Designing an antibody against a DUF4160 protein

The target was a DUF4160 domain-containing protein from Longimicrobium, possibly one domain of a longer chain. Its site comprised several strands, neighbouring loops and part of a helix.

Target sequence: MPVVLREDGWKFVIYPNDHPPPHVHVRRAGGIRVKVLLPHSGESVRIVWFRDGPPLEAARAGLLVEKHADVLLAAWERIHGLP

The binder was an antibody Fv, starting from this design: VH: QVQLKQSGAELMKPGASVKISCKATGYTFTSYAMEWVKQRPGHGLEWIGEIEPHFGERNYNEKFKGKATLTADTSSNTAYMQLSSLTSEDSAVYYCARKPFYIYSGTLRAQIDFWGQGTSVTVSS VL: DIQLTQSPASLSASVGETVTITCRASGNIDGLLAWYQQKQGKSPQLLVYNANELRDGVPSRFSGSGSGTQYSLKINSLQPEDFGNYYCQHLSNGGTTFGGGTKLELK

Numbering runs sequentially along each chain, without an antibody numbering scheme. Binder residues are marked heavy or light, and all others belong to the target. Nothing was measured: the structures were predicted, and each effect was judged from a computed score for the interface.

At the start, heavy Phe101 and Ile103 in CDR-H3 made backbone hydrogen bonds with target Ile47 and Val45. Heavy Leu108 lay against Phe50, Pro55 and Ala59, CDR-H2 covered Val48 and Trp49, and the light chain reached Gly53 and Pro55. Each mutant was compared with the template, the best design up to that point.

Heavy G106W with light N93I was predicted to be damaging. Heavy Gly106 had grazed Ala59 and Leu63 on the target helix, and light Asn93 had hydrogen-bonded to the Gly53 backbone. The mutant could not be placed reliably. Crowding by tryptophan or the loss of a polar side chain might have been responsible.

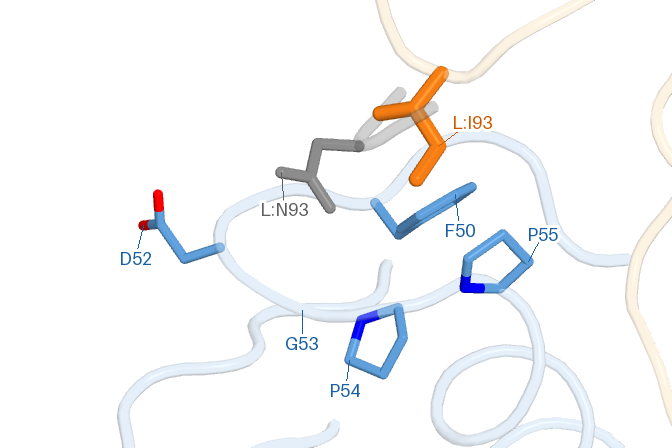
Light N93I near target Phe50, Gly53 and Pro55, with the old side chain gray, the new one orange and target residues blue. The close-ups each come from a single predicted structure, whose polar contacts are dashed; some don't hold up in repeat predictions, and the text doesn't count them.

Heavy F101G with heavy I103D was inferior by the score. Heavy Phe101 had rested on Ile47 and Phe50, and heavy Ile103 on Ala59 and Leu63. No dependable complex emerged, plausibly because one replacement removed a hydrophobic side chain and the other brought a charge to a nonpolar surface.

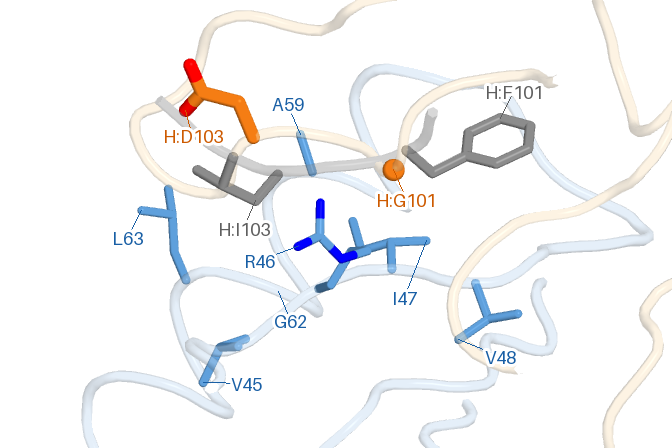
Heavy F101G and I103D near target Val45, Ile47, Ala59 and Leu63.

Heavy F101M alone was predicted to be advantageous and became the template. Methionine kept the backbone bond to Ile47 and the packing on Ile47 and Phe50, while also reaching Trp49. Its flexible chain probably followed this surface better than a rigid ring.

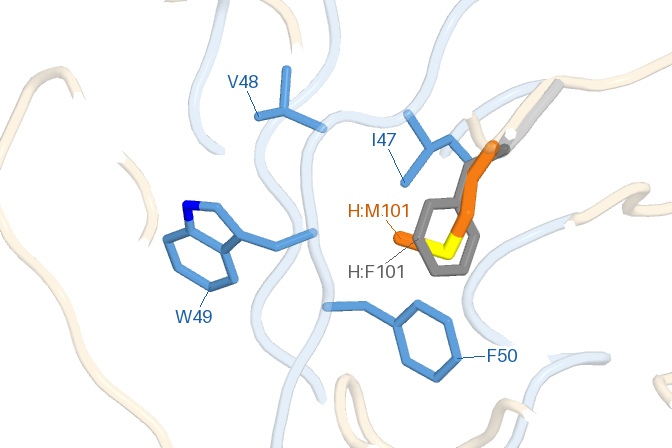
Heavy F101M beside target Ile47, Trp49 and Phe50.

For heavy L108R, the predicted effect was strongly negative. The CDR-H3 leucine had covered Phe50 and Pro55, whereas the arginine mutant had no trustworthy binding mode. Burying a charge against these nonpolar rings was likely costly.

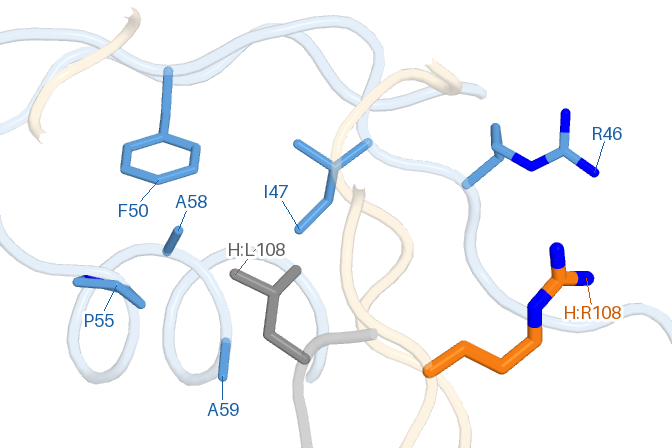
Heavy L108R, laid onto the earlier design's pose, near target Phe50, Pro55 and Ala59.

Heavy T30G with heavy E52D gave a much better predicted binder, and both were carried forward. Heavy Thr30 in CDR-H1 had only brushed the target, and glycine made no lasting contact. In CDR-H2, heavy Asp52 retained the glutamate's salt bridge to Lys35 and packing on Trp49, and added a hydrogen bond to Trp49. Light Asn93 also gained a backbone-to-backbone bond with Gly53. The shorter acid may have positioned its carboxylate better, although glycine could have contributed by relaxing its loop.

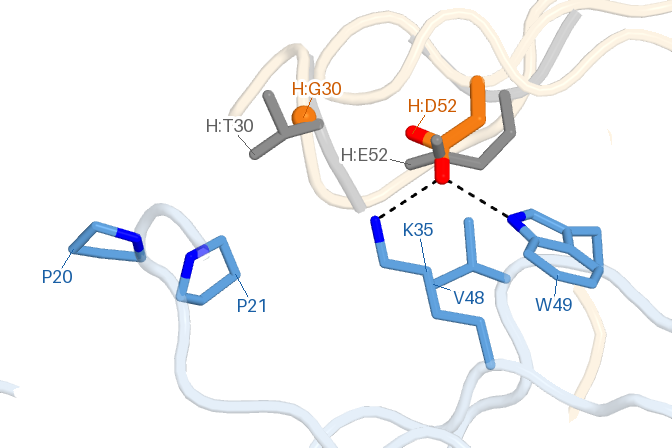
Heavy E52D and T30G near target Pro21, Lys35 and Trp49.

Heavy T28W with heavy S31Q was predicted to be harmful. These CDR-H1 positions had made little or no contact. Now the tryptophan lay on Pro20 and Pro21, while the glutamine touched Leu37 and hydrogen-bonded to Arg46. However, heavy Glu57 lost its salt bridge to Arg33, and light Asn93 its backbone bond to Gly53. New contacts at one edge apparently came at the expense of others.

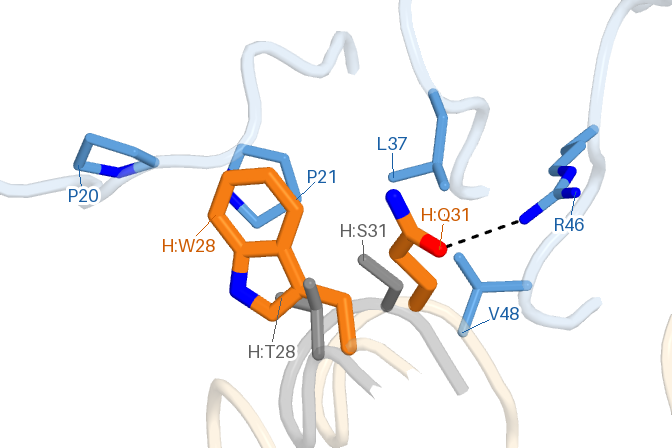
Heavy S31Q and T28W near target Pro20, Pro21, Leu37 and Arg46.

Heavy F55S with heavy I103V was superior by the score and became the template. Heavy Phe55 in CDR-H2, by then resting on Asp18 and His25, gave way to a serine that only skimmed Trp49. Heavy Val103 kept the Val45 backbone bond and packing on Ala59 and Leu63, but gave up packing on Val45, Ile47 and Gly62. Heavy His54 gained a hydrogen bond to the Pro20 backbone, so the smaller residues may have let the loops settle better.

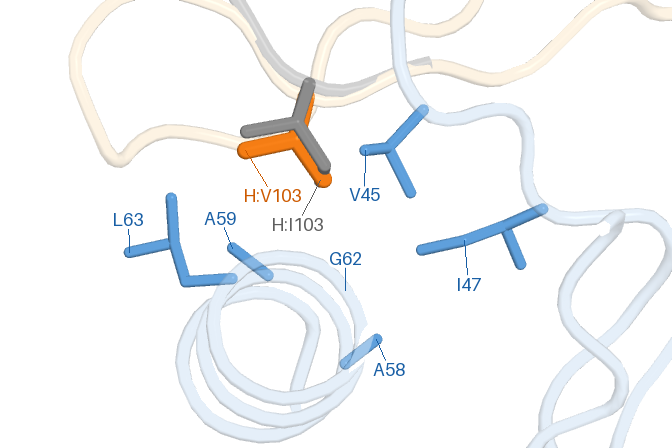
Heavy I103V near target Val45, Ile47, Ala59 and Leu63.

Light N93S was predicted to be tolerated, without improving on the template. Serine in CDR-L3 still lay against Gly53 but lacked the asparagine's backbone bond, suggesting that this bond was dispensable here.

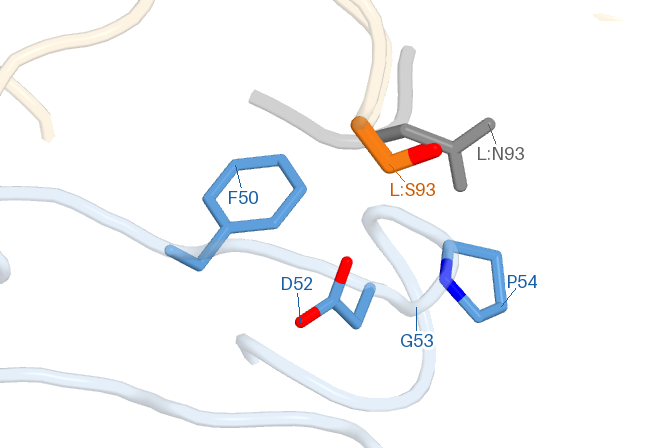
Light N93S beside target Asp52, Gly53 and Pro54.

Heavy Y32D with heavy R58K had a neutral predicted effect and was not kept. Heavy Tyr32 had packed against and hydrogen-bonded to Arg46, and aspartate formed a salt bridge instead. Heavy position 58 hardly touched Arg51 either way. Heavy Ser31 lost its backbone bond to Arg46, and heavy Arg98 came near that same positive charge, perhaps cancelling any gain.

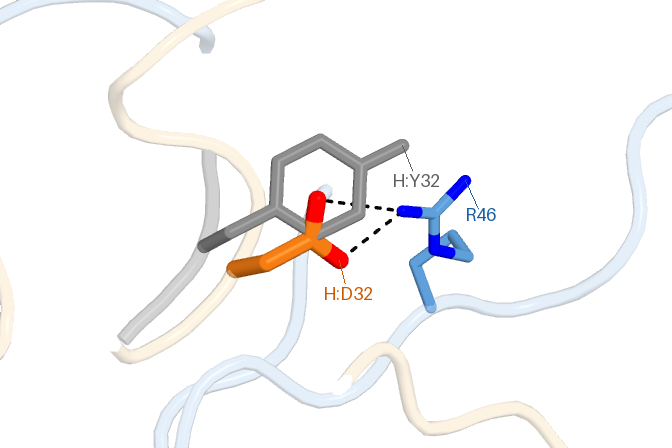
Heavy Y32D beside target Arg46.

Heavy L108P with light G94T gave a far poorer predicted binder. Proline touched Leu56 and Ala59 instead of Phe50 and Pro55, and light Thr94 lost the glycine's faint contact with Phe50 and Arg51. Heavy Met101 left Trp49, and light Asn93 lost its Gly53 backbone bond. Either replacement could have distorted its loop, since both restrict the backbone.

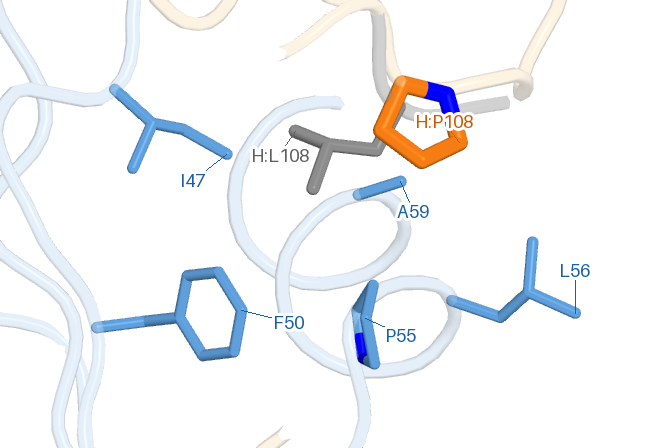
Heavy L108P near target Phe50, Pro55, Leu56 and Ala59.

Heavy S31T with heavy L108F was predicted to be harmless, and the template stood. Threonine kept the backbone bond to Arg46 and added packing on Pro21. Phenylalanine stayed on Pro55 and exchanged Phe50 for Ile47 and Ala59. Light Asp30 and Leu32 reached Leu56, while heavy His54 lost its Pro20 bond. The helix side seemed able to accommodate a larger nonpolar group.

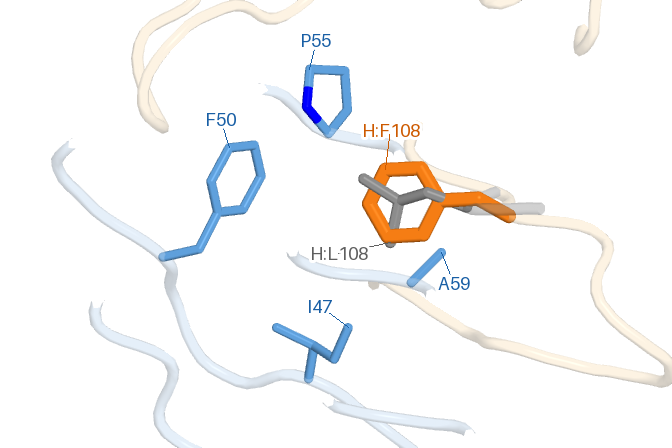
Heavy L108F near target Ile47, Phe50, Pro55 and Ala59.

Heavy V103S with heavy T107V was markedly inferior by the score. Heavy Val103 had covered Ala59 and Leu63, whereas heavy Thr107 had merely brushed Ala59. The mutant had no convincing placement. As with the earlier aspartate, a polar residue at heavy 103 was the likelier cause, though neither was tested alone.

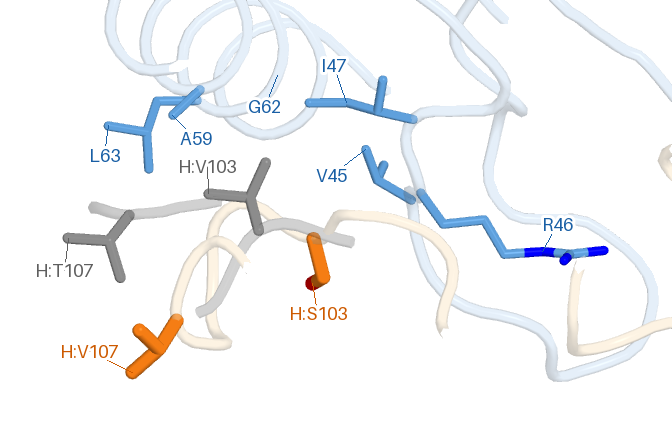
Heavy V103S and T107V near target Val45, Ala59 and Leu63.

Heavy L108Y was predicted to be very damaging. With tyrosine replacing the leucine on Phe50 and Pro55, no reliable complex was modelled. Because phenylalanine had been tolerated, albeit alongside heavy S31T, the hydroxyl was the suspect: it may have lacked room or a bonding partner.

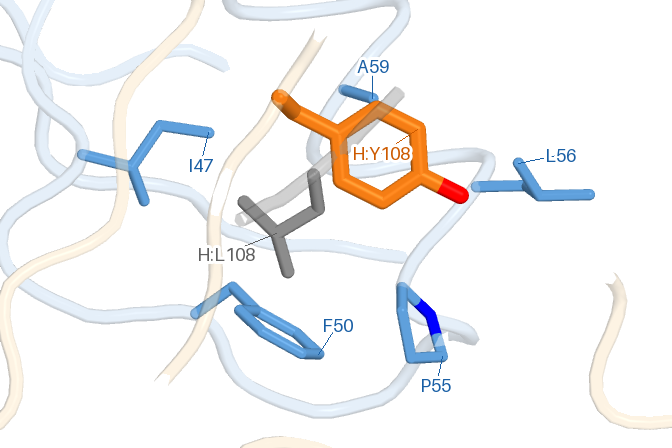
Heavy L108Y near target Ile47, Phe50, Pro55 and Ala59.

For heavy D52N with heavy N59D, the predicted effect was sharply negative. Heavy Asn52 bonded to the Val48 backbone in place of the aspartate's contacts with Lys35 and Trp49, and heavy Asp59 lost the asparagine's contact with Arg51. The salt bridges from heavy Glu50 to Arg51 and heavy Glu57 to Arg33 also vanished, as did the light Asn93 backbone bond. Moving a negative charge within CDR-H2 apparently upset the whole network.

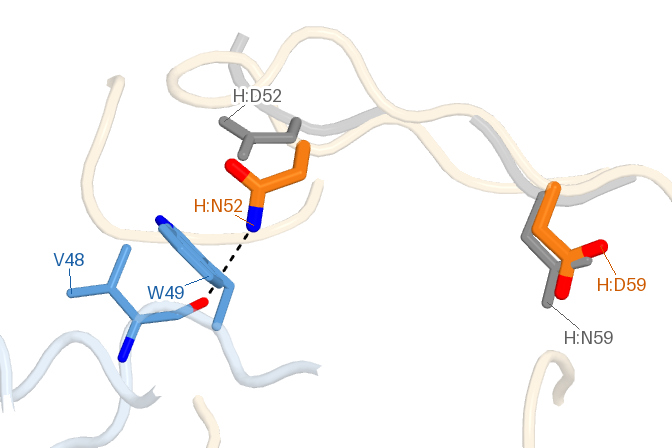
Heavy D52N and N59D near target Val48 and Trp49, with the old binder laid onto the new pose.

Heavy Y32F with heavy Y102F was level by the score and was not adopted. Both rings still lay against Arg46, although the hydrogen bond from heavy Tyr32 was gone. Neither hydroxyl appeared essential.

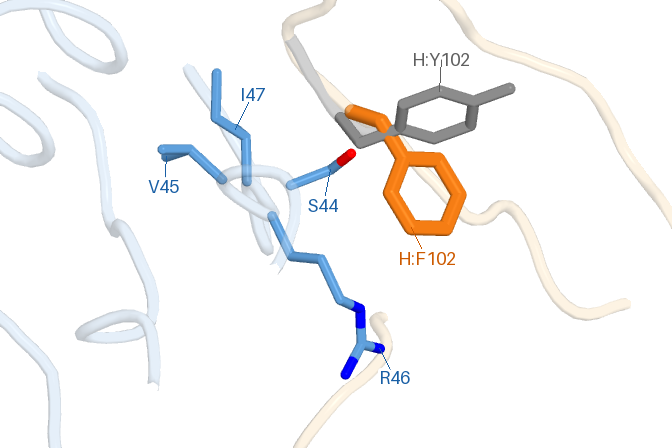
Heavy Y102F beside target Ser44, Val45 and Arg46.

Heavy P100R with heavy Y102W was predicted to be helpful, and both were retained. Tryptophan extended the tyrosine's packing on Arg46 to Ser44. Heavy Pro100 had made no steady contact, and the arginine sat near Arg46, a like-charge pairing that did not explain the gain. Heavy His54 also acquired packing on His19 and hydrogen bonds to its backbone and to Lys35. The broader ring or a freer CDR-H3 backbone might have helped.

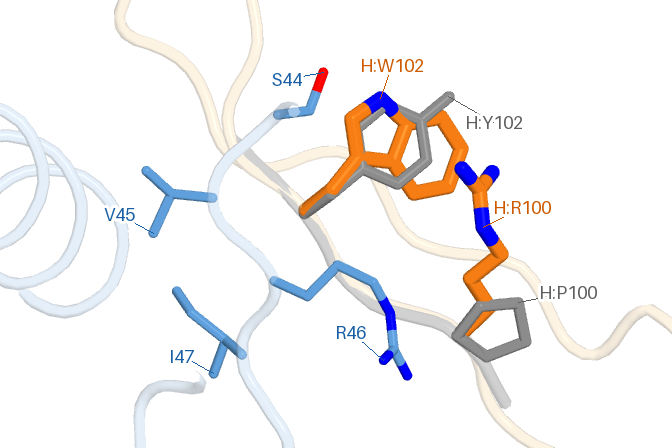
Heavy Y102W and P100R near target Ser44, Arg46 and Ile47.

This mutant was the best overall, with a confidently modelled interface, and was a far better predicted binder than the start. It carried heavy T30G, E52D, F55S, P100R, F101M, Y102W and I103V, with the light chain unchanged.

Final sequence: VH: QVQLKQSGAELMKPGASVKISCKATGYTFGSYAMEWVKQRPGHGLEWIGEIDPHSGERNYNEKFKGKATLTADTSSNTAYMQLSSLTSEDSAVYYCARKRMWVYSGTLRAQIDFWGQGTSVTVSS VL: DIQLTQSPASLSASVGETVTITCRASGNIDGLLAWYQQKQGKSPQLLVYNANELRDGVPSRFSGSGSGTQYSLKINSLQPEDFGNYYCQHLSNGGTTFGGGTKLELK

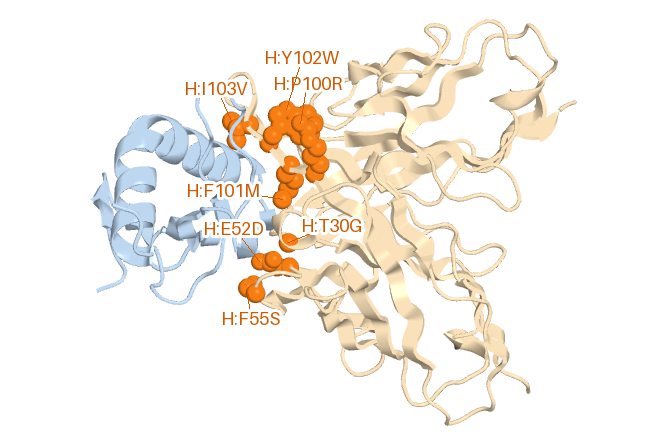
The final complex, with the target pale blue, the binder pale orange and side chains that differ from the start as orange spheres.

The predictions favored a CDR-H3 that paired its backbone with target Val45 and Ile47 and offered nonpolar side chains: methionine at heavy 101 for Ile47, Trp49 and Phe50, valine or isoleucine at heavy 103 for Ala59 and Leu63, and leucine or phenylalanine at heavy 108 for Pro55. Target Arg46 suited an aromatic ring at heavy 102 and accepted either a ring or an acid at heavy 32. Target Lys35, Arg51 and Arg33 were best met by acids at heavy 52, 50 and 57, with heavy His54 bonding to the His19 and Pro20 loop and a small polar residue at light 93 beside Gly53.

The predictions disfavored arginine or tyrosine at heavy 108. On the weaker evidence of paired replacements, they also disfavored proline there, polar residues at heavy 103, glycine at heavy 101, loss of the charge at heavy 52, and added bulk at heavy 28, 31 and 106.